# Design review: an antibody Fv against a HicA family toxin

The target is a HicA family toxin from a type II toxin-antitoxin system of Methanosarcinaceae.

Target sequence, possibly one domain of the protein: MRYKCREIEHALKKKGFVEIRSHNHKKFYFQNRSGRFPIKTITSHSNPEYSGILLSQLIHQLHLSPEQFHDLIQCPLSKEKLEEIYVSKFSK

The site combines an arginine-bearing loop with a helix near the C-terminus that presents both charged and hydrophobic side chains. The binder is an antibody Fv of 223 residues.

Starting design: VH: QVQLQQPGTDLVKPGASVKLSCKASGYTYKYPPFHWVKQRPGQGLEWIGNIFRGDGFVNQNEKFKNKATLTVDKSSSTAYMHLSSLTSEDSAVYYCAISHLRLEYWGQGTTLTVSS VL: DIVMTQSQKFMSTSVGDRVSVTCKASQNIDNNLAWYQQKPGQSPKALIYSASKRYSGVPDRFTGSGSGTDFTLTISDVQSEDLTEYFCEQTYKPPYTFGGGTKLEIK

Predicted starting complex, target first:
């Protein structure tokens, strides 16, 4: 699987991640009006596309399966459903 | 069941400070923040800010940065809002609220009256 | 700050009618819009999140629609308890902001 960096960044922001710009990269945190979760990932301007190990590391940081990540990018996974996944994994 | 308990009224003099409280009971999740909302008589709702009980992180409306200070006591599940240098413009009902997924809970509000 | 405008402060309606309350955002907020009901002397009650999704326990007669900048709360088969005030809130980014409110009154 291969995804453009901008495609990933757009999907994360659309699905409830807050972007914080840093020096040569962007950090994304899952935080909204209803919660602040221990989920973050980083993208770098030097990586126009993600595949292989870099993609696997990014998916792991998001606490998603490869299938869930695909659905996040391709839109079947809604912002509301993503929040349900994270509430299930991290609320206690 | 979840309840947010706020004192019903408070009467204070201009120039004083007040610390409003919001105690959550029946709620076990640590990630939802406490929100604070101001409503003056006959006026709309104004978001003051929120505080996340897990790490104490605060998002605050810039309009209130020199007026309101938000804190939380995790051991008692109580959020606090400190209002300083009170004037008649601070007379309002102050609500606390918790949002979680498909549920939202509001306290009944504290009616603050600032009068000489 | 994102300004939320409810252009009608008051609307007249009757029990059994269909009424629509509108809300306009000063910029695109996607579907990050909530609707609240507030009865006199009570705290707000959440009705709709994400523009169109009902909170648990909210009757089907409450329907939210719209995206971007233009949003509508529609109440079908208006009941007497629905004759009260409604606020929109943008939930897109802090500071979260509310519309000025729309009060439904008996015709």
């Amino acid at each position: 699987m291969r995804y453009k960096c901008r495609e990933i960044e757009h999907a994360l922001k659309k699905k409830g991640f807050v972007e914080i710009r840093s020096h040569n990269h962007k950090k994304f945190y899952f935080q909204n009006r209803s919660g602040r979760f221990p989920i973050k990932t980083i993208t770098s301007h030097s990586n126009p596309e993600y595949s292989g190990i870099l993609l696997s590391q990014l998916i792991h940081q998001l606490h998603l399966s490869p299938e869930q990540f695909h659905d996040l990018i391709q839109c079947p996974l809604s912002k509301e459903k993503l929040e349900e996944i994270y509430v299930s994994k991290f609320s206690k | 069941q979840v309840q947010l308990q706020q004192p019903g009224t408070d009467l204070v003099k201009p120039g004083a400070s007040v610390k409003l409280s919001c105690k959550a009971s029946g709620y076990t999740y640590k990630y939802p923040p406490f929100h604070w909302v101001k409503q003056r008589p006959g006026q709309g709702l104004e978001w003051i800010g929120n505080i996340f009980r897990g790490d104490g992180f605060v998002n605050q409306n810039e309009k209130f940065k020199n007026k309101a200070t938000l804190t939380v006591d995790k051991s008692s599940s109580t959020a606090y809002m400190h209002l300083s240098s009170l004037t008649s413009e601070d007379s309002a009902v102050y609500y606390c609220a918790i949002s979680h997924l498909r549920l939202e809970y509001w306290g009944q509000g504290t009616t603050l009256t600032v009068s000489s | 700050d994102i300004v939320m405008t409810q252009s009608q402060k008051f609307m007249s309606t009757s029990v059994g009618d269909r009424v629509s309350v509108t809300c306009k955002a000063s910029q695109n907020i996607d579907n990050n819009l909530a609707w609240y009901q507030q009865k006199p002397g009570q705290s707000p009650k959440a009705l709709i999140y994400s523009a169109s999704k009902r909170y648990s326990g909210v009757p089907d007669r409450f329907t939210g629609s719209g995206s971007g900048t233009d949003f509508t709360l529609t109440i079908s088969d208006v009941q007497s308890e629905d004759l009260t005030e409604y606020f929109c809130e943008q939930t897109y980014k802090p500071p979260y902001t509310f519309g000025g409110g729309t009060k439904l009154e008996i015709k």

Binder residues carry H: for the heavy chain or L: for the light chain, and target residues have no prefix. Numbering is sequential along each chain. Every structure and binding verdict here comes from modelling the interface, not from measurement.

At the start, the heavy-chain CDRs meet the target's Q31 to P38 stretch and its helix, while the light chain reaches R33, K79 and E80. Each step is made from, and compared with, the best design so far, called the reference.

## Step 1: L:Y96G

L:Y96, in CDR-L3, rests against R33 and is replaced by glycine. Predicted binding is much weaker, so the starting design remains the reference. The variant has no reliable modelled placement, which leaves its contacts unknown. An aromatic ring offers arginine a broad, flat surface, and removing it probably takes away one wall of the pocket around R33.

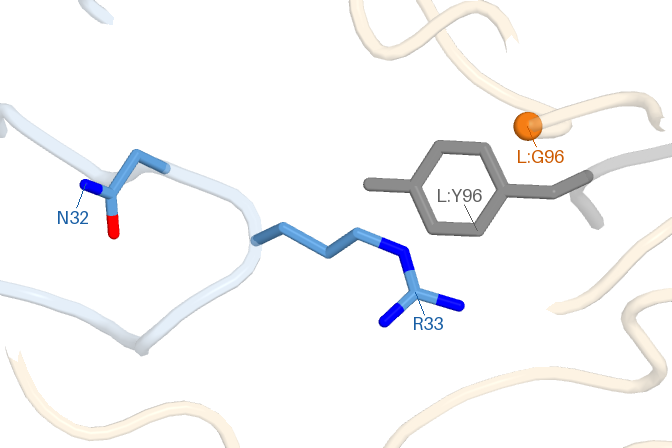
L:Y96G beside N32 and R33, with the old side chain in gray, the new residue in orange and the target's residues in blue. These views use one predicted model apiece and draw its polar contacts as dashes; a bond that most other predictions lack is treated as absent in the text.

## Step 2: H:Y31V

Valine replaces H:Y31, a CDR-H1 residue that touches R36, F37, P38, F90 and S91 and hydrogen-bonds to the F90 backbone. The variant comes out far behind in the prediction and is dropped, with no dependable model of its complex. Tyrosine spans the target's loop and the end of its helix. A short, branched valine probably cannot bridge them, and its side chain cannot form a hydrogen bond.

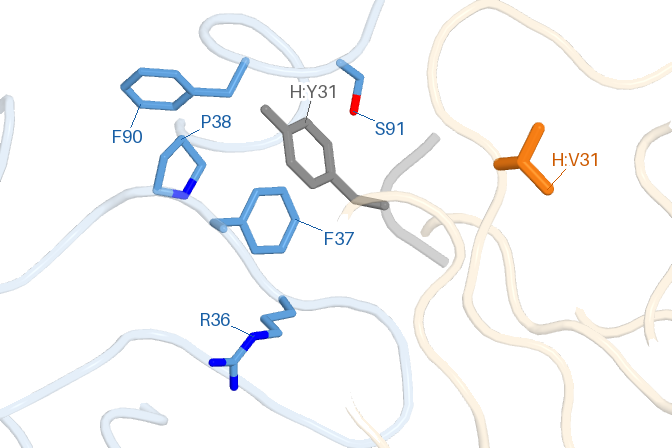
H:Y31V laid onto the reference's pose, with R36, F37, P38, F90 and S91.

## Step 3: H:F52D, L:N32E and L:K53N

Aspartate replaces H:F52 in CDR-H2, which lies against Q31, G35 and R36. Glutamate replaces L:N32 in CDR-L1, a hydrogen-bond partner of K79, and asparagine replaces L:K53 in CDR-L2, which touches E80.

Together they weaken predicted binding sharply, and the reference stands. The binding geometry is uncertain. Acids near R36 and K79 look complementary, but charge may be poor compensation for a lost aromatic surface. The loss cannot be assigned to any one substitution.

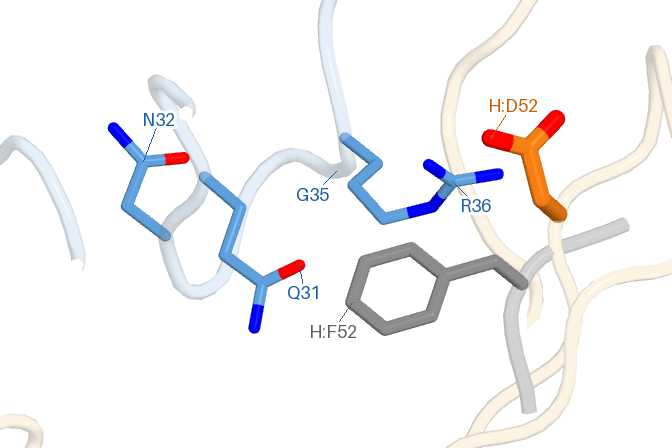
H:F52D with Q31, N32, G35 and R36.

## Step 4: H:Y31L, H:F57A and L:Y96Q

This step puts leucine at H:Y31, which bridges the loop and F90, alanine at H:F57 in CDR-H2, which leans on R36, and glutamine at L:Y96, which flanks R33. The prediction puts the variant far behind, and it is set aside. No trustworthy arrangement of the complex emerges. Removing three rings plausibly strips too much surface from around the loop, in line with steps 1 and 2, though their separate costs are unknown.

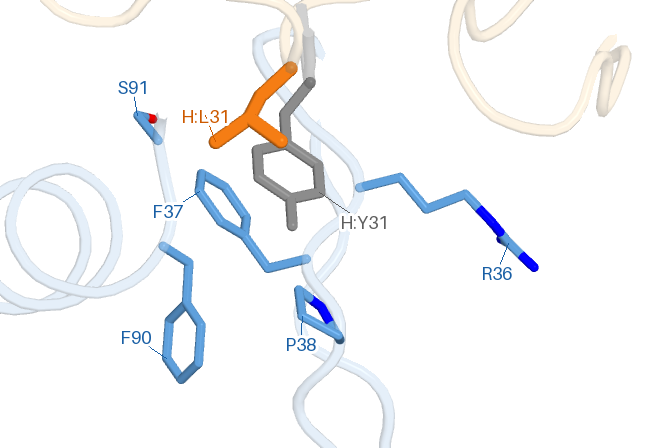
H:Y31L laid onto the reference's pose, with R36, F37, P38, F90 and S91.

## Step 5: H:Y29F and H:P32A

In CDR-H1, H:Y29 touches S91 and becomes phenylalanine, while H:P32 grazes S34 and G35 and becomes alanine. Predicted binding is stronger, and the pair enters the reference.

H:F29 now lies against F37 and V87, and H:A32 stays at the margin of S34 and G35. H:Y31 loses contact with F37, as does H:P33 with R33. A ring without a hydroxyl may suit the hydrophobic patch better, or alanine may let the CDR settle differently. This step cannot separate the two.

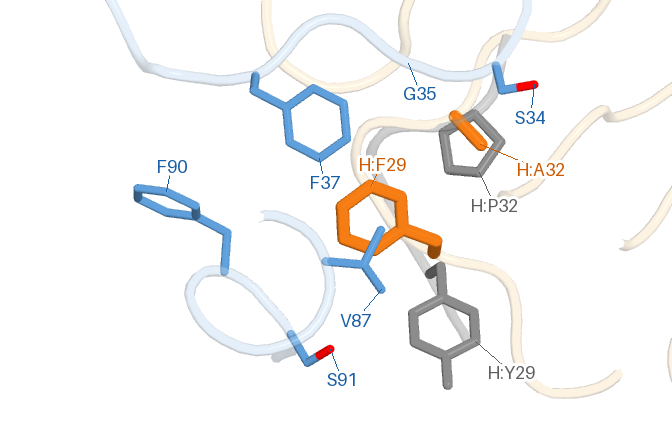
H:Y29F and H:P32A with S34, G35, F37, V87, F90 and S91.

## Step 6: H:P33A

The neighbouring proline, H:P33, sits against S34 and is changed to alanine. This design comes out ahead in the prediction and becomes the reference.

H:A33 only brushes R33, S34 and G35. H:Y31 regains F37 but leaves R36, H:F29 leaves V87, and L:N31 loses its hydrogen bond to K79. These contacts do not explain the gain. One possibility is that alanine relaxes the backbone while staying small enough for a close approach.

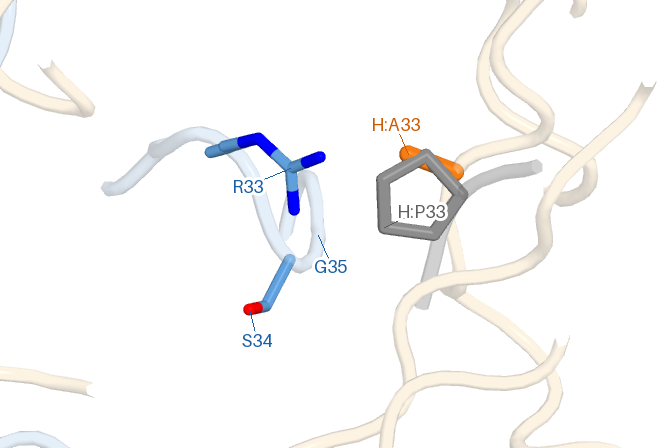
H:P33A with R33, S34 and G35.

## Step 7: H:S99P

H:S99, in CDR-H3, hydrogen-bonds to R33 and is replaced by proline. The result is stronger predicted binding, and the substitution is carried forward.

Proline fits against R33 and S34 in place of that bond. H:A33 gains a backbone-to-backbone hydrogen bond with S34, H:K30 bonds to the K92 backbone, and H:F29 returns to V87, while L:Y96 loses a bond to the R33 backbone. The rigid ring may hold CDR-H3 in a shape that seats the target's loop better. R33 also has other polar partners, which could make serine dispensable.

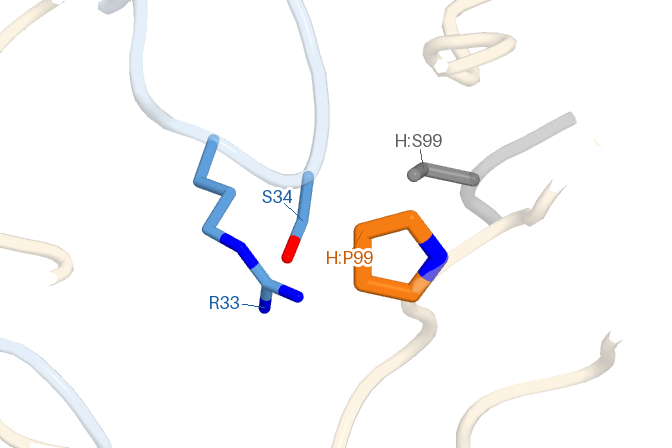
H:S99P with R33 and S34.

## Step 8: H:F52Y, H:V58I and H:H100F

H:F52, against Q31, G35 and R36, becomes tyrosine. H:V58, a CDR-H2 residue with no lasting target contact, becomes isoleucine, and H:H100, which meets V87 from CDR-H3, becomes phenylalanine. The combination moves ahead in the prediction and is the new reference.

H:Y52 keeps the old ring's contacts and adds a hydrogen bond to the backbone of target N32. H:F100 stays on V87, H:I58 remains uninvolved, and L:N32 loses its bond to K79. Both the added hydroxyl and a less polar partner for V87 are plausible contributors, but neither is tested alone.

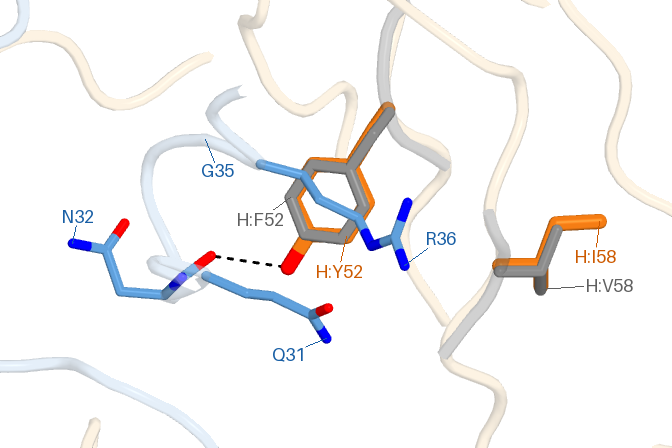
H:F52Y and H:V58I with Q31, N32, G35 and R36.

## Step 9: H:D55Y and H:P99D

Tyrosine replaces H:D55 in CDR-H2, which lies along R36 and forms a salt bridge with it. Aspartate replaces H:P99, which touches R33 and S34. Predicted binding falls steeply, and neither is kept.

The variant cannot be placed on the target with confidence. It gives up the charge that pairs with R36, and it adds an acid near R33, which already pairs with H:E104 and L:E89. The lost bridge, crowded negative charge or the loss of proline's shape could each be responsible.

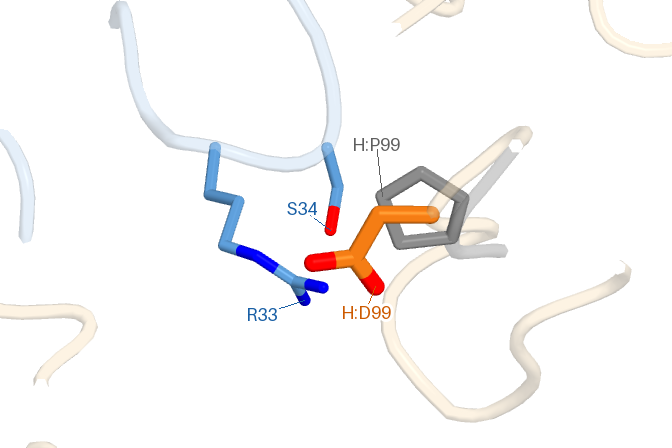
H:P99D laid onto the reference's pose, with R33 and S34.

## Step 10: H:R102H

Histidine replaces H:R102 in CDR-H3. This arginine forms a salt bridge with E84 in the starting design but has no persistent contact in the reference. Predicted binding is about the same, so the reference is retained. Histidine just reaches E84, and a salt bridge between L:K53 and E80 disappears. The arginine apparently contributes little by this stage.

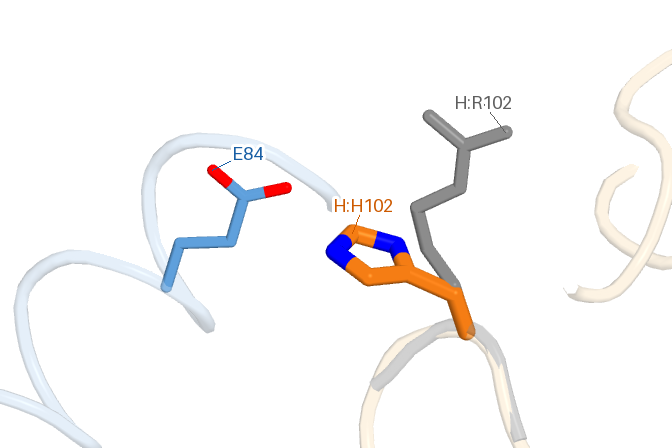
H:R102H with E84.

## Step 11: H:L103D

H:L103, also in CDR-H3, makes no consistent contact with the target and becomes aspartate. The variant is roughly level in the prediction and is not adopted. Aspartate likewise finds no partner, and H:F57 loses contact with Q31. The position probably tolerates such different chemistry because it lies outside the binding surface.

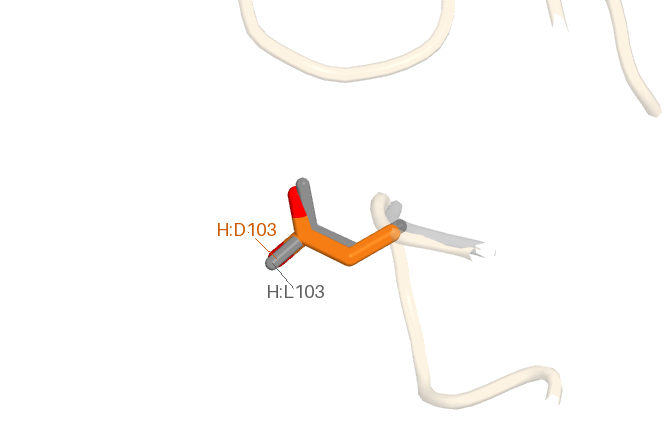
H:L103D, with no target residue near enough to be drawn.

## Step 12: H:A33F

H:A33 nestles against S34, and their backbones share a hydrogen bond. With phenylalanine in its place, predicted binding is far weaker, so alanine stays.

The backbone bond survives, the ring meets G35 and R36, and H:Y52 gains a bond to the R36 backbone. However, H:F29 loses both F37 and V87, and H:Y52 loses Q31. The bulky ring seems to make its own contacts at the expense of its neighbours' fit.

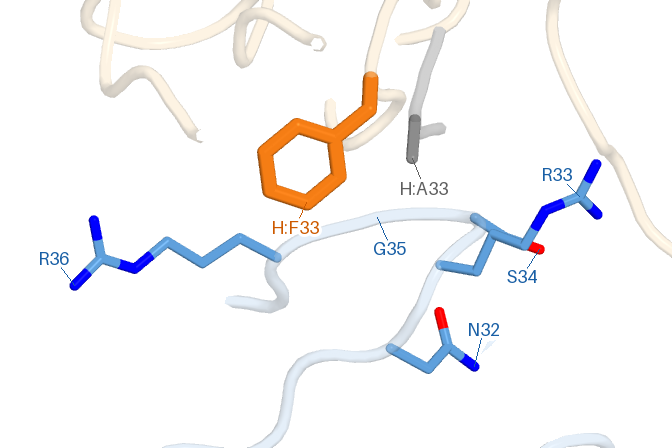
H:A33F with N32, R33, S34, G35 and R36.

## Step 13: H:L101G and L:T91P

Glycine replaces H:L101 in CDR-H3, which covers E83, E84 and V87 on the helix. Proline replaces L:T91 in CDR-L3, which borders R33. The pair lands far behind in the prediction and is discarded.

H:G101 has no stable hold on the target, and L:P91 only skims R33. H:F29 gains S91, H:Y31 loses F37, and the K79 hydrogen bond passes from L:N31 to L:N32. Poorer packing at the helix, around R33 or at both is the likely cause.

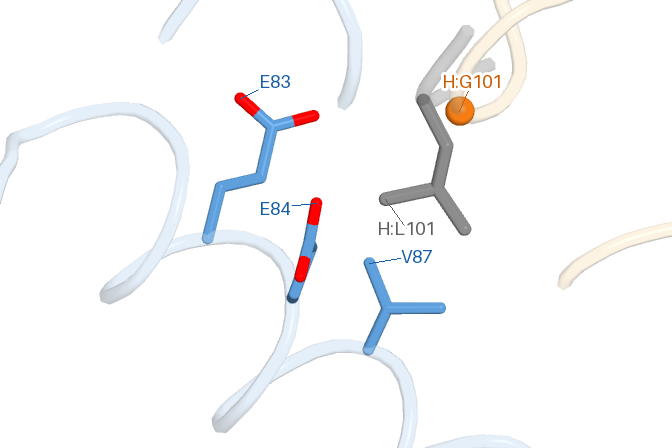
H:L101G with E83, E84 and V87.

## Step 14: H:G54A and H:R102H

H:G54 in CDR-H2 becomes alanine and H:R102 again becomes histidine. Neither original residue steadily engages the target. Predicted binding is essentially unchanged, and the reference holds.

H:A54 stays out of contact, while H:H102 now hydrogen-bonds to E84. H:Y31 picks up R36 and L:S50 settles against E80, but H:F57 loses Q31 and L:K53 loses its bridge to E80. These exchanges may offset one another, or simply matter little.

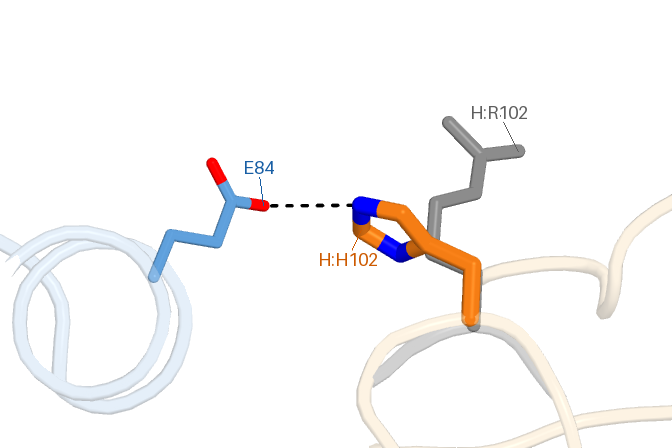
H:R102H shown next to E84.

## Step 15: H:A33K and L:N32L

Lysine replaces H:A33, the close neighbour and backbone partner of S34, and leucine replaces L:N32, which has only glancing contact with K79. Predicted binding is much weaker, and both are left out. The modelled complex is too uncertain to read. In light of step 12, lysine may be too long here, and its charge may be unwelcome near R33 and R36. A cost from L:N32L cannot be excluded.

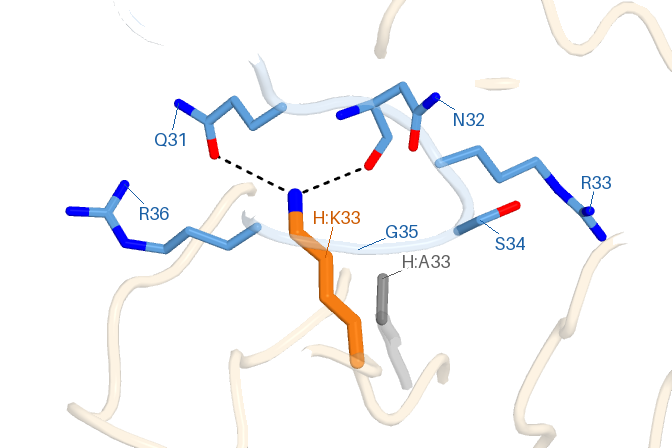
H:A33K with Q31, N32, R33, S34, G35 and R36.

## The resulting design

The best design overall is the reference from step 8. It carries H:Y29F, H:P32A, H:P33A, H:F52Y, H:V58I, H:S99P and H:H100F, with the light chain unchanged. Its predicted binding is much stronger than that of the starting design, and its interface is modelled with confidence.

Final sequence: VH: QVQLQQPGTDLVKPGASVKLSCKASGYTFKYAAFHWVKQRPGQGLEWIGNIYRGDGFINQNEKFKNKATLTVDKSSSTAYMHLSSLTSEDSAVYYCAIPFLRLEYWGQGTTLTVSS VL: DIVMTQSQKFMSTSVGDRVSVTCKASQNIDNNLAWYQQKPGQSPKALIYSASKRYSGVPDRFTGSGSGTDFTLTISDVQSEDLTEYFCEQTYKPPYTFGGGTKLEIK

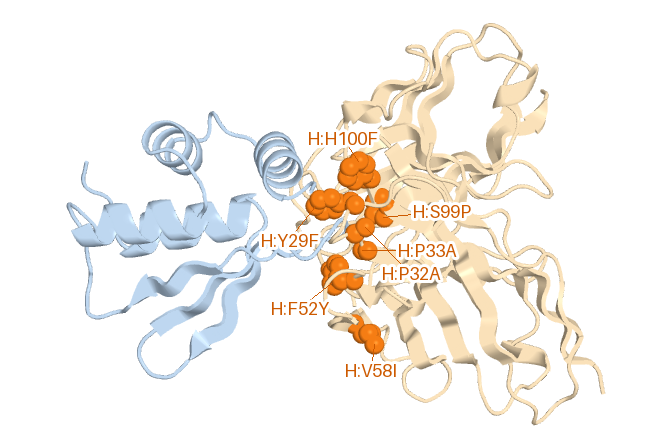
The whole final complex, with the target in pale blue, the binder in pale orange and side chains that differ from the start as orange spheres.

## What this target wants from a binder

The predictions favor a binder that encloses R33. In the final model, H:E104 and L:E89 pair with its charge, L:Y36 and H:H35 supply hydrogen bonds, and L:Y96, L:T91 and H:P99 line the pocket. Single substitutions support tyrosine over glycine at H:Y31's light-chain counterpart in importance, L:96, and proline over serine at H:99. The roles of the two glutamates rest on the structure alone.

Along the rest of the loop, the predictions favor a small residue such as alanine at H:33 and a tyrosine at H:31 that reaches across to F90. R36 is met by the aromatic H:Y52 and H:F57 and the acidic H:D55. On the helix, the hydrophobic H:F29, H:F100 and H:L101 gather around V87. The preferences around R36 and V87 come from combined substitutions and are individually less certain.

The predictions argue against bulk at H:33 and against trading the interface's aromatic rings for smaller side chains. More tentatively, they disfavor an acid at H:99, losing the acid at H:55 and trimming H:L101. The substitutions tried at H:54, H:102 and H:103 make little predicted difference, so those positions appear to offer the most freedom.